# An antibody Fv against a MerR-family regulator

The binder covered a largely helical surface of a MerR-family transcriptional regulator from Pseudomonadota, where an exposed hydrophobic patch lay beside a cluster of arginines. All structures here were generated by a model, and effects on binding were predicted from them rather than measured.

Target sequence: MKLLDISVFSELSGVSPSILRYYEEIGLIHSVARKELRLQFDTQVTTQHALISLGKMAGFSLEKIKGMLAKDGTPQ

Starting Fv: VH: QVQLQESGPGLVAPSQSLSITCTVSGFSLTSYDVNWVRQPPGKGLEWLGMIFSDGDTDYNSALKSRLSISKDNSKSQVFLKMNSLHTDDTARYYCARDRPPYIDYWGQGTTLTVSS VL: DIVLTQSPASLSASVGETVTITCRASGNVFNFLAWYQQKQGKSPQLLVYYASNLADGVPSRFSGSGSGTQYSLKINSLQPDDFGSYYCQHVWSNPHTFGGGTKLEIK

Here is the predicted structure of the unmutated complex.
């Protein structure tokens, strides 16, 4: 029930849907459903995006950030 | 070969609506996103919006109230509709393939003139 | 909206010269920036993606660089085919804005 539509996620993050879809394609974030055609995320994705943003500000590659998120025990 | 070809009415009166068709070949609309971009005569490029492979859309927020992008995957066609035309909408209109997140192929463009 | 400011707006150069075009963003675009070439009367073509990667078939005399809010396109040893207009574009946020363009003319 606590789903975040990609359009709402884009508004909250200030990041275009194109980049959010790219992040999902390369495995940095994960959608959990679709409502009609639009990707839906668990609301915890905002925490994942904040961590991605910090890593990019620190100068890390997206591949390194992806590895760091997996190590943090966020995945099951 | 990847190709995109735009076709539209050429000349339209102010306050009317625009409909442009982009016909694609060499790729599937279920695998790639398509952008719309315009260029007024002698001026730069303006992104209008896009339709994703799954059918979702994203529009330039400044134009969103007047734009609609749709597609027919089986016909390999993408459609741009724009309402309430002004003379400032005179431009060359392009459709362009996106391999997220970057445009990699452009159509030839079609010219729209809005004049009374 | 993130505004991209290109400079110079135009320049004249001779074949064999090296030129640099800059693109300054009003906010960080995190290397989600591309460069396009548009020859007179033709459609744009992709030159550089993700700030520094050359698109397939683009000669190695083109190079892109930069990060954050400052990006550049460099053309070494200009050829006759390189004259035209150049645009940067970001895709980080809505709208996906283009720079104002740089017209490169033969001297």
């Amino acid at each position: 029930m606590k789903l975040l539509d990609i359009s709402v996620f884009s508004e909250l993050s200030g990041v275009s849907p194109s980049i959010l879809r790219y992040y999902e394609e390369i495995g940095l974030i994960h959608s959990v459903a679709r409502k009609e055609l639009r990707l839906q995320f668990d609301t915890q994705v905002t925490t994942q995006h904040a961590l991605i943003s910090l890593g990019k500000m620190a100068g890390f590659s997206l591949e390194k950030i992806k590895g760091m998120l997996a190590k943090d025990g966020t995945p099951q | 070969q990847v190709q995109l070809q735009e076709s539209g009415p050429g000349l339209v009166a102010p306050s009317q609506s625009l409909s442009i068709t982009c016909t694609v070949s060499g790729f599937s609309l279920t695998s790639y996103d398509v952008n719309w971009v315009r260029q007024p005569p002698g001026k730069g490029l303006e992104w209008l919006g896009m339709i994703f492979s799954d059918g979702d859309t994203d529009y330039n927020s400044a134009l969103k109230s007047r734009l609609s992008i749709s597609k027919d995957n089986s016909k390999s066609q993408v459609f741009l509709k724009m309402n309430s035309l002004h003379t400032d909408d005179t431009a060359r209109y392009y459709c362009a393939r996106d391999r997220p997140p970057y445009i990699d192929y452009w159509g030839q463009g079609t010219t729209l003139t809005v004049s009374s | 909206d993130i505004v991209l400011t290109q400079s110079p707006a135009s320049l004249s150069a001779s074949v064999g010269e090296t030129v640099t075009i800059t693109c300054r963003a009003s906010g960080n675009v995190f290397n989600f920036l591309a460069w396009y070439q548009q020859k007179q009367g033709k459609s744009p073509q992709l030159l550089v993606y993700y700030a520094s990667n050359l698109a397939d078939g683009v000669p190695s005399r083109f190079s892109g660089s930069g990060s954050g809010t400052q990006y550049s396109l460099k053309i070494n040893s200009l050829q006759p085919d390189d004259f035209g207009s150049y645009y940067c574009q970001h895709v980080w946020s809505n709208p996906h804005t283009f720079g104002g363009g740089t017209k490169l003319e033969i001297k």

Binder residues are marked HC (heavy chain) or LC (light chain), and unmarked residues belong to the target. Numbering is sequential along each chain and follows no antibody scheme.

At the start, HC Asp54 formed salt bridges with Arg21 and Arg34, HC Asp56 also paired with Arg21, and HC Phe52 lay across Pro17, Ser18 and Arg21. HC Pro101 and LC Phe32 covered Ile19 and Tyr22, while LC Trp92 rested on Val15 and Ile19 and hydrogen-bonded to Ser16, backbone to backbone. Each candidate was built on, and compared with, the best design so far: the incumbent.

## CDR-H2 and the light-chain aromatics

The binder bearing HC F52Y/LC F32N/LC W92F was predicted to engage the target far less tightly than the starting design. It had no reliable modelled position, so its new contacts were unknown. Three aromatic residues lining the stretch from Val15 to Tyr22 had changed together, and none could be blamed alone.

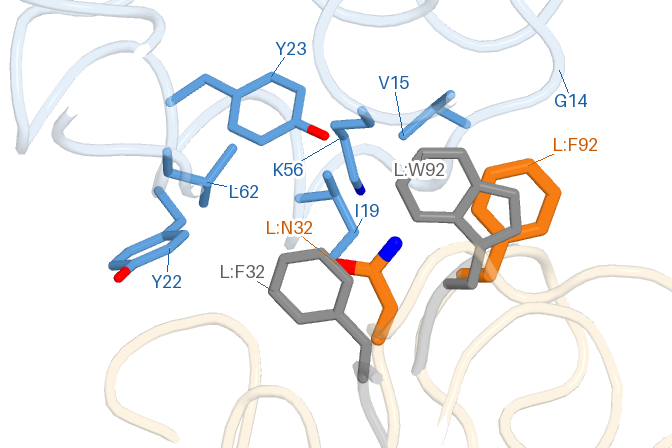
LC W92F and LC F32N near Val15, Ile19 and Tyr22, with old side chains gray, new ones orange and target residues blue. Throughout, dashed lines are the polar contacts of just the one model drawn; the text goes by what most predictions agree on, which may be fewer bonds.

HC D54H/HC D58S left the Fv a much weaker predicted binder, again without a trustworthy structure. The mutations removed two acids, one paired with Arg21 and Arg34 and one resting on Pro17. Shedding negative charge without replacement probably suited this basic surface poorly.

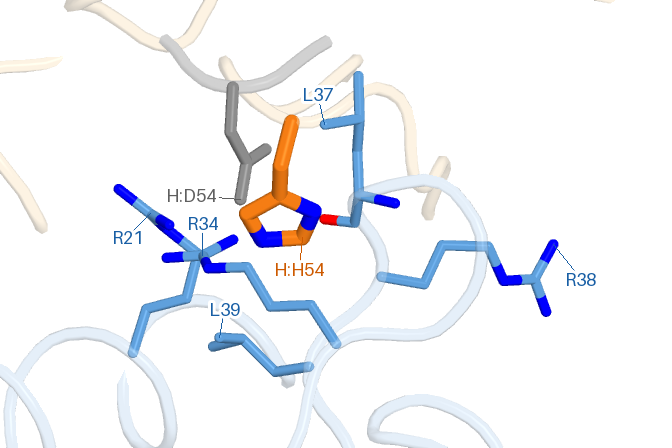
HC D54H beside Arg21, Arg34, Leu37 and Arg38.

HC D56Q/HC P101F/LC V91H was expected to impair binding severely. The candidate neutralized a partner of Arg21 and added bulk near Ile19, Tyr22 and Ser16. Lost attraction or crowding could have been responsible, but the modelled complex was too uncertain to tell.

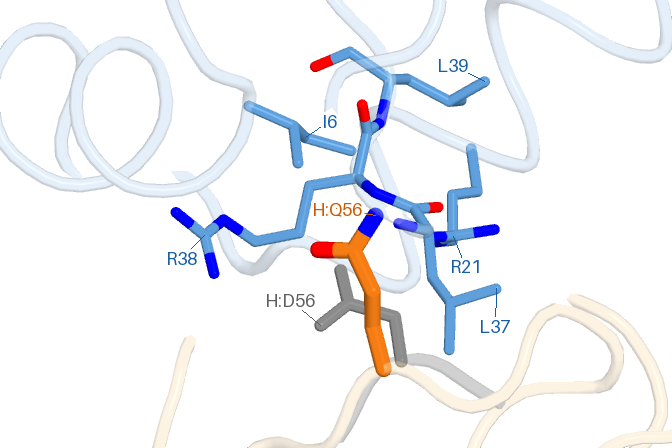
HC D56Q, laid onto the incumbent's pose, near Arg21, Leu37 and Arg38.

Scoring of HC D58M/LC Y50R placed it below the incumbent. LC Arg50 gained packing and a hydrogen bond with Tyr22, where the tyrosine had only grazed Leu62. However, HC Met58 kept little of the aspartate's contact with Pro17, HC Phe52 left Ser18, and HC Asp54 switched from Arg34 to Arg38. These shifts may have outweighed the new bond.

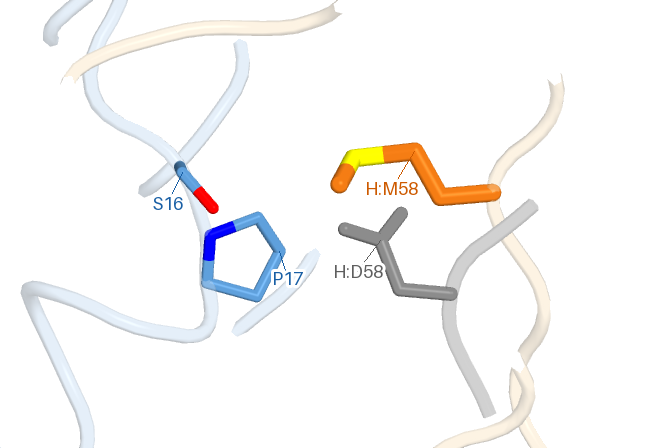
HC D58M beside Ser16 and Pro17.

With HC D58E/LC N94D, the binder was expected to hold the target about as tightly as the incumbent did. The longer acid at HC 58 still rested on Pro17, and LC Asp94 settled against Ser16, which the asparagine had only brushed. Neither mutation was kept.

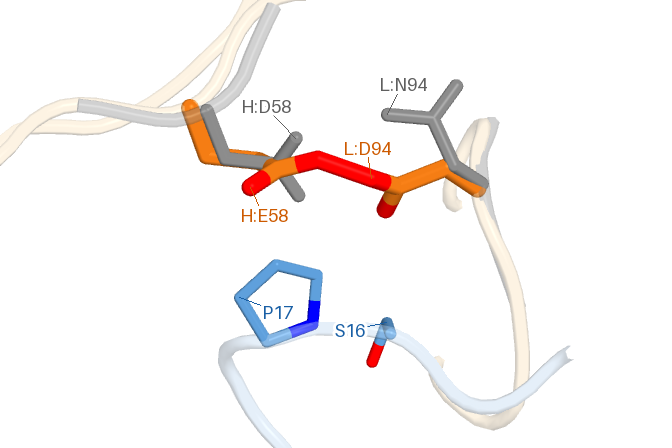
HC D58E and LC N94D around Ser16 and Pro17.

HC D54N/LC F30A made for a far weaker binder in the prediction, with no dependable placement on the target. Asparagine preserved the aspartate's shape but not its charge opposite Arg21 and Arg34, and alanine removed the ring that had lain on Lys56. Either loss could have mattered.

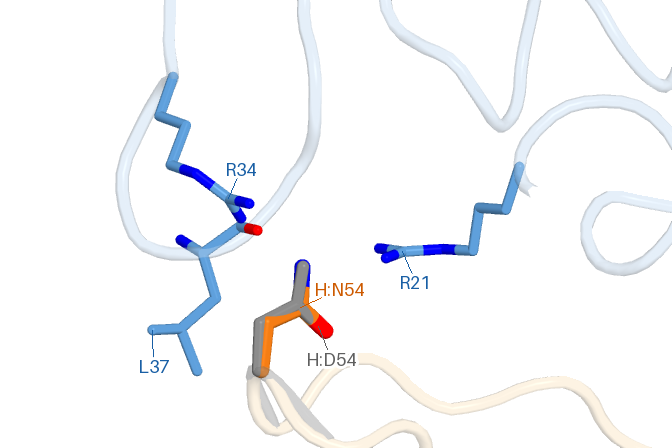
HC D54N, laid onto the incumbent's pose, near Arg21, Arg34 and Leu37.

## The helix from Pro17 to Glu25

HC P100R/LC V91E was predicted to improve binding, and this candidate became the incumbent. Where proline had hardly reached Tyr22 and Glu25, HC Arg100 lay along Arg21 and Tyr22 and formed a salt bridge with Glu25, at the price of bringing its positive charge near Arg21. LC Glu91 kept the backbone hydrogen bond to Ser16 and added a bond to Ser18, which HC Met50 now also contacted. Either new polar link could have contributed.

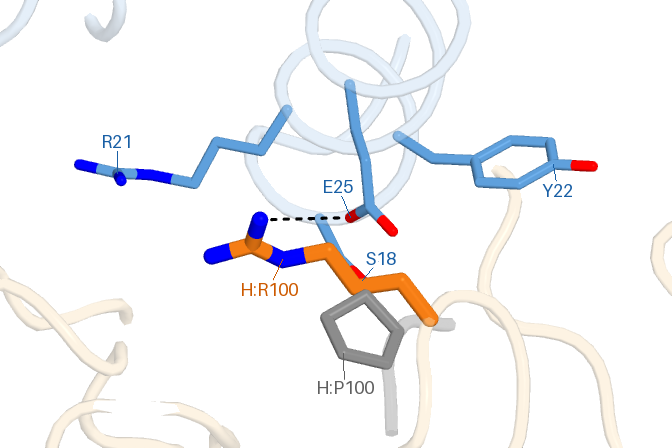
HC P100R among Ser18, Arg21, Tyr22 and Glu25.

HC F52D/HC G55R scored below the new incumbent. HC Asp52 only skimmed Arg21, giving up the ring's cover of Pro17, Ser18 and Arg21. HC Arg55, replacing a glycine near Leu37, found no stable partner, and HC Asp56 lost its bridge to Arg21. An extra acid here was apparently no substitute for packing.

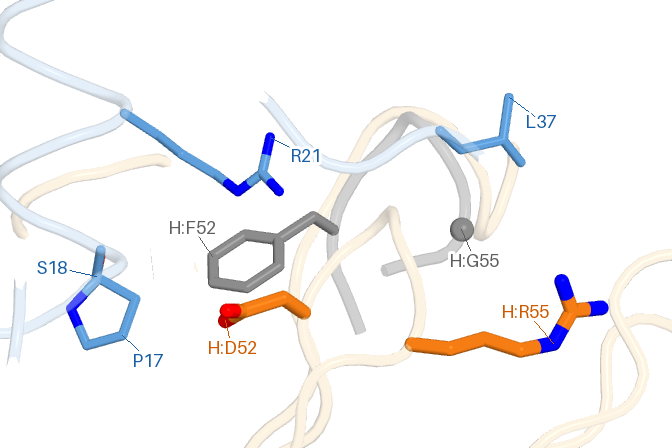
HC F52D and HC G55R near Pro17, Ser18, Arg21 and Leu37.

The binder carrying HC P101T/LC W92Y was computed to engage about as tightly as the incumbent, which stayed in place. HC Thr101 covered Ile19 and Tyr22 as proline had. LC Tyr92 retained the tryptophan's contacts with Val15, Ser16 and Ile19, suggesting that another large aromatic could serve there.

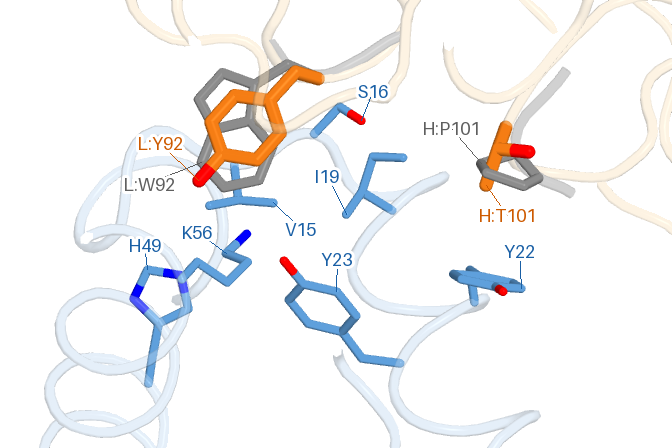
LC W92Y and HC P101T beside Val15, Ser16, Ile19 and Tyr22.

HC D54V/HC R100W left a much weaker predicted binder that could not be placed with confidence. Hydrophobic side chains replaced both the acid facing Arg21 and Arg34 and the base facing Glu25, presumably costing charge pairing at both sites.

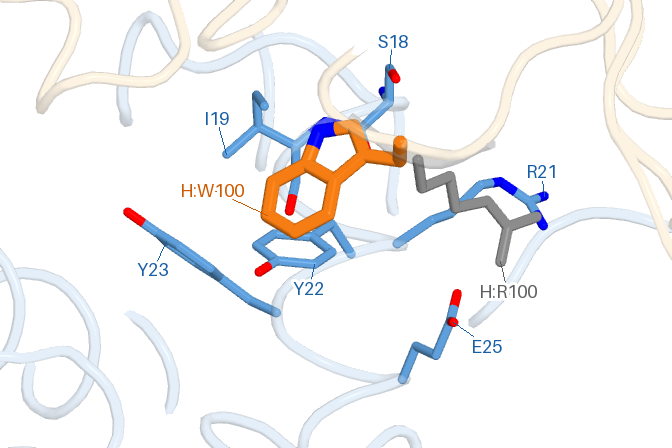
HC R100W, laid onto the incumbent's pose, near Arg21, Tyr22 and Glu25.

HC R100K/LC E91V/LC N94D made little difference to predicted binding and was not carried forward. Like arginine, HC Lys100 lay along Arg21 and Tyr22 and paired with Glu25. LC Val91 lost the hydrogen bond to Ser18, while LC Asp94 moved against Ser16. This hinted that the Glu25 bridge mattered more than the Ser18 bond, although the mutations could have offset one another.

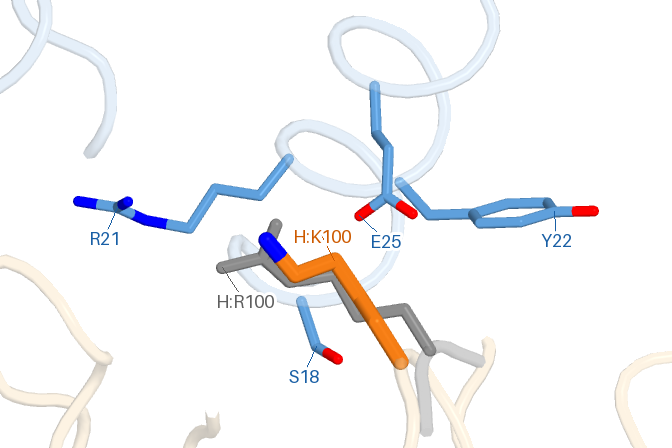
HC R100K among Ser18, Arg21, Tyr22 and Glu25.

Scoring put HC P101L/LC F30W above the incumbent, and both mutations were kept. HC Leu101 extended the proline's coverage of Ile19 and Tyr22 to Ser18. LC Trp30 stayed against Lys56, though without the earlier backbone hydrogen bond. Nearby, LC Trp92 gained another bond to Ser16, and HC Arg100 drew away from Arg21. Fuller packing and reduced repulsion were both plausible reasons.

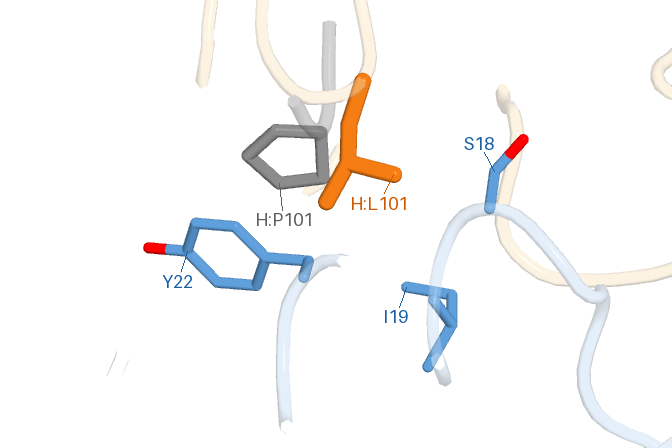
HC P101L beside Ser18, Ile19 and Tyr22.

## The Ile19 patch and the Leu37 edge

The binder bearing HC D56E/LC F32L was predicted to grip far less tightly than the incumbent. HC Glu56 traded the bridge to Arg21 for one to Arg38 and bonded to that residue's backbone. LC Leu32 lost Tyr22 and scarcely reached Ile19, so it seemed a poor stand-in for the flat ring, though its effect was not isolated.

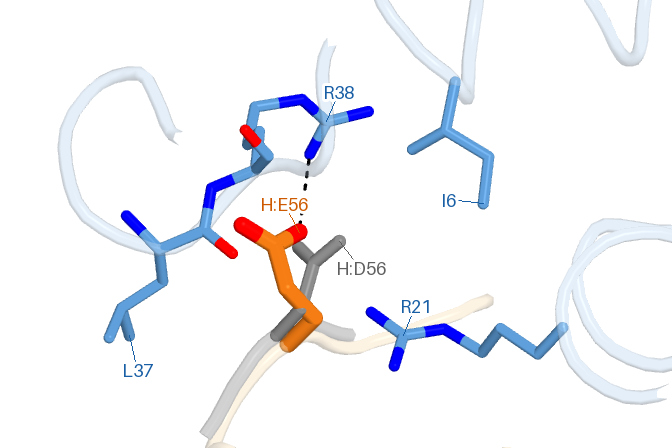
HC D56E near Ile6, Arg21, Leu37 and Arg38.

HC G55M/HC D58E/LC W92M yielded a weaker modelled binder. HC Met55 made fuller contact with Leu37 than glycine had, and HC Glu58 added a hydrogen bond to Ser18. However, LC Met92 lost Val15 and one bond to Ser16, and HC Phe52 slipped off Pro17. The new contacts apparently did not repay those losses.

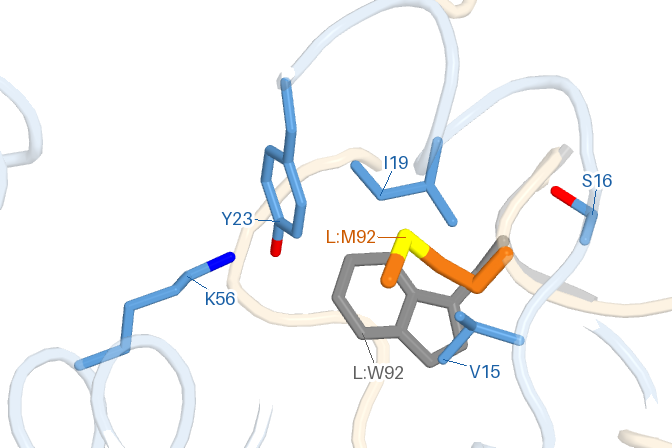
LC W92M beside Val15, Ser16 and Ile19.

HC M50Y/LC W92K was expected to weaken binding greatly. HC Tyr50 met Ser18 more fully than methionine had, and LC Lys92 still touched Val15 and Ile19 while bonding to the backbone of Gly14. Yet one bond to Ser16 disappeared, and LC Phe32 lost Tyr22. The contacts only partly explained so large a drop; placing a charge against hydrophobic residues may have added to it.

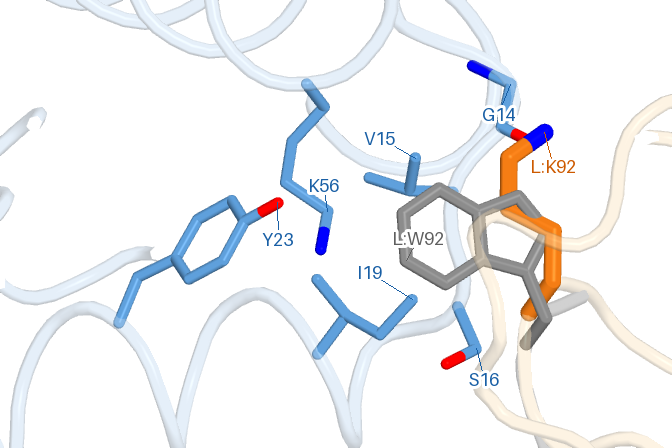
LC W92K near Gly14, Val15, Ser16 and Ile19.

## Around Arg21 and Arg34

HC D54P/LC F32A scored far below the incumbent. HC Pro54 touched Arg21 and Leu37 but could not replace the aspartate's salt bridges, and LC Ala32 was too short to cover Ile19 and Tyr22. Charge pairing and hydrophobic packing likely suffered together.

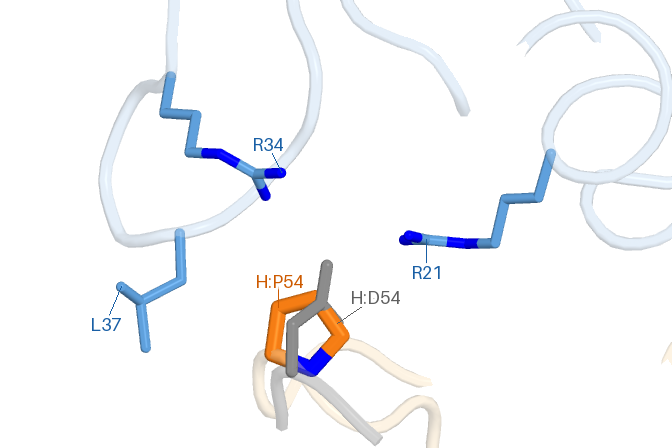
HC D54P beside Arg21, Arg34 and Leu37.

With HC D54I/LC S93N, the binder was expected to engage much less tightly than the incumbent. HC Ile54 leaned on Arg21, but its position no longer supplied a salt bridge to either Arg21 or Arg34. LC Asn93, like the serine, only brushed Gly14, Val15 and Ser16, making the uncompensated loss of the acid the likelier cause.

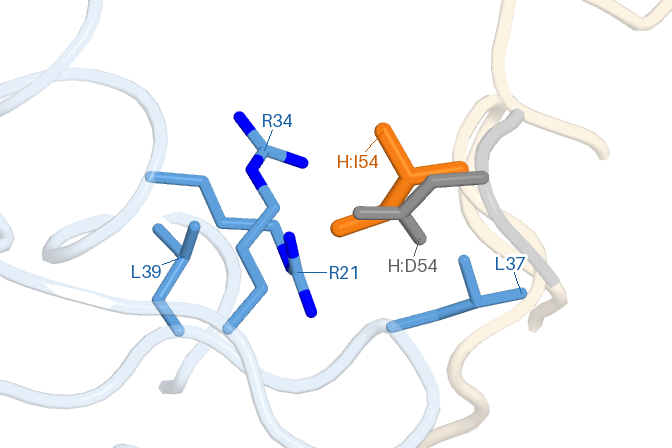
HC D54I near Arg21, Arg34, Leu37 and Leu39.

HC S53E/HC D54Y/HC R100K left the Fv a stronger predicted binder, and it became the incumbent. HC Glu53 paired with Arg21, where serine had made no lasting contact, and HC Asp33 joined it. HC Tyr54 exchanged the aspartate's bridges for broad packing across Ile6, Arg21, Leu37 and Arg38, while HC Asp56 released Arg21. HC Lys100 kept the Glu25 bridge and lay along Ser18, Arg21 and Tyr22, despite the like charge of Arg21. Supplying the acid from next door may have freed HC 54 to carry a ring, though no mutation could take sole credit.

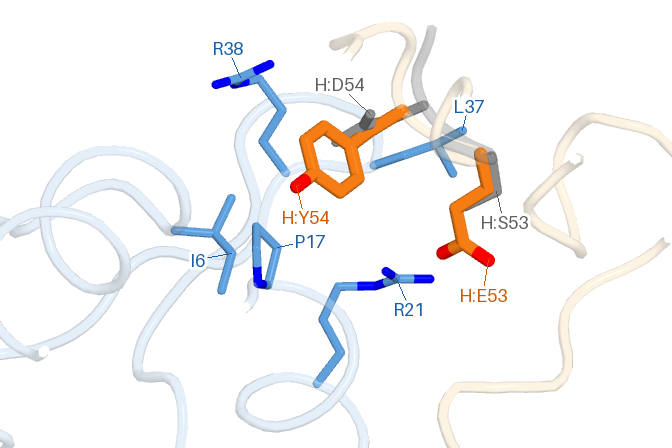
HC D54Y and HC S53E near Ile6, Arg21, Leu37 and Arg38, with the old binder laid onto the new pose.

## The whole interface

That candidate was the best overall. It carried HC S53E/D54Y/P100K/P101L and LC F30W/V91E, had a confidently modelled interface, and was predicted to bind far better than the starting design.

Final Fv: VH: QVQLQESGPGLVAPSQSLSITCTVSGFSLTSYDVNWVRQPPGKGLEWLGMIFEYGDTDYNSALKSRLSISKDNSKSQVFLKMNSLHTDDTARYYCARDRKLYIDYWGQGTTLTVSS VL: DIVLTQSPASLSASVGETVTITCRASGNVWNFLAWYQQKQGKSPQLLVYYASNLADGVPSRFSGSGSGTQYSLKINSLQPDDFGSYYCQHEWSNPHTFGGGTKLEIK

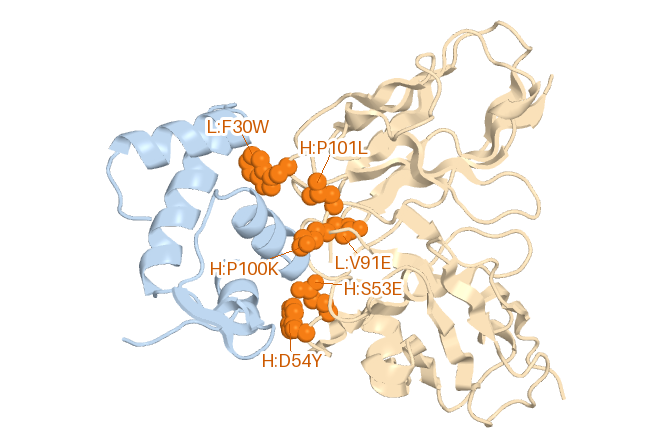
The final complex, with the target pale blue, the binder pale orange and side chains that differ from the start as orange spheres.

The predictions favored acids facing the target's arginines: HC Asp33 and HC Glu53 at Arg21, and HC Asp56 at Arg38. With HC Glu53 present, a tyrosine at HC 54 could spread over Ile6 and Leu37. Glu25 was suited by a long basic side chain at HC 100, either lysine or arginine.

Around these charges, they favored broad packing: phenylalanine at HC 52 on Pro17, phenylalanine at LC 32 on Ile19, Tyr22 and Tyr23, and tryptophan or tyrosine at LC 92 on Val15 and Ile19. Leucine at HC 101, on Tyr22, and tryptophan at LC 30, on Lys56 and Met57, were favored as a pair. Backbone hydrogen bonds from LC 91 and LC 92 held Ser16.

Because mutations always came in groups, the warnings remained inferences. The predictions argued against removing an acid near Arg21 without supplying another, replacing the rings at HC 52, LC 32 or LC 92 with nonaromatic side chains, and gaining scattered contacts at the expense of packing on the helix from Pro17 to Glu25.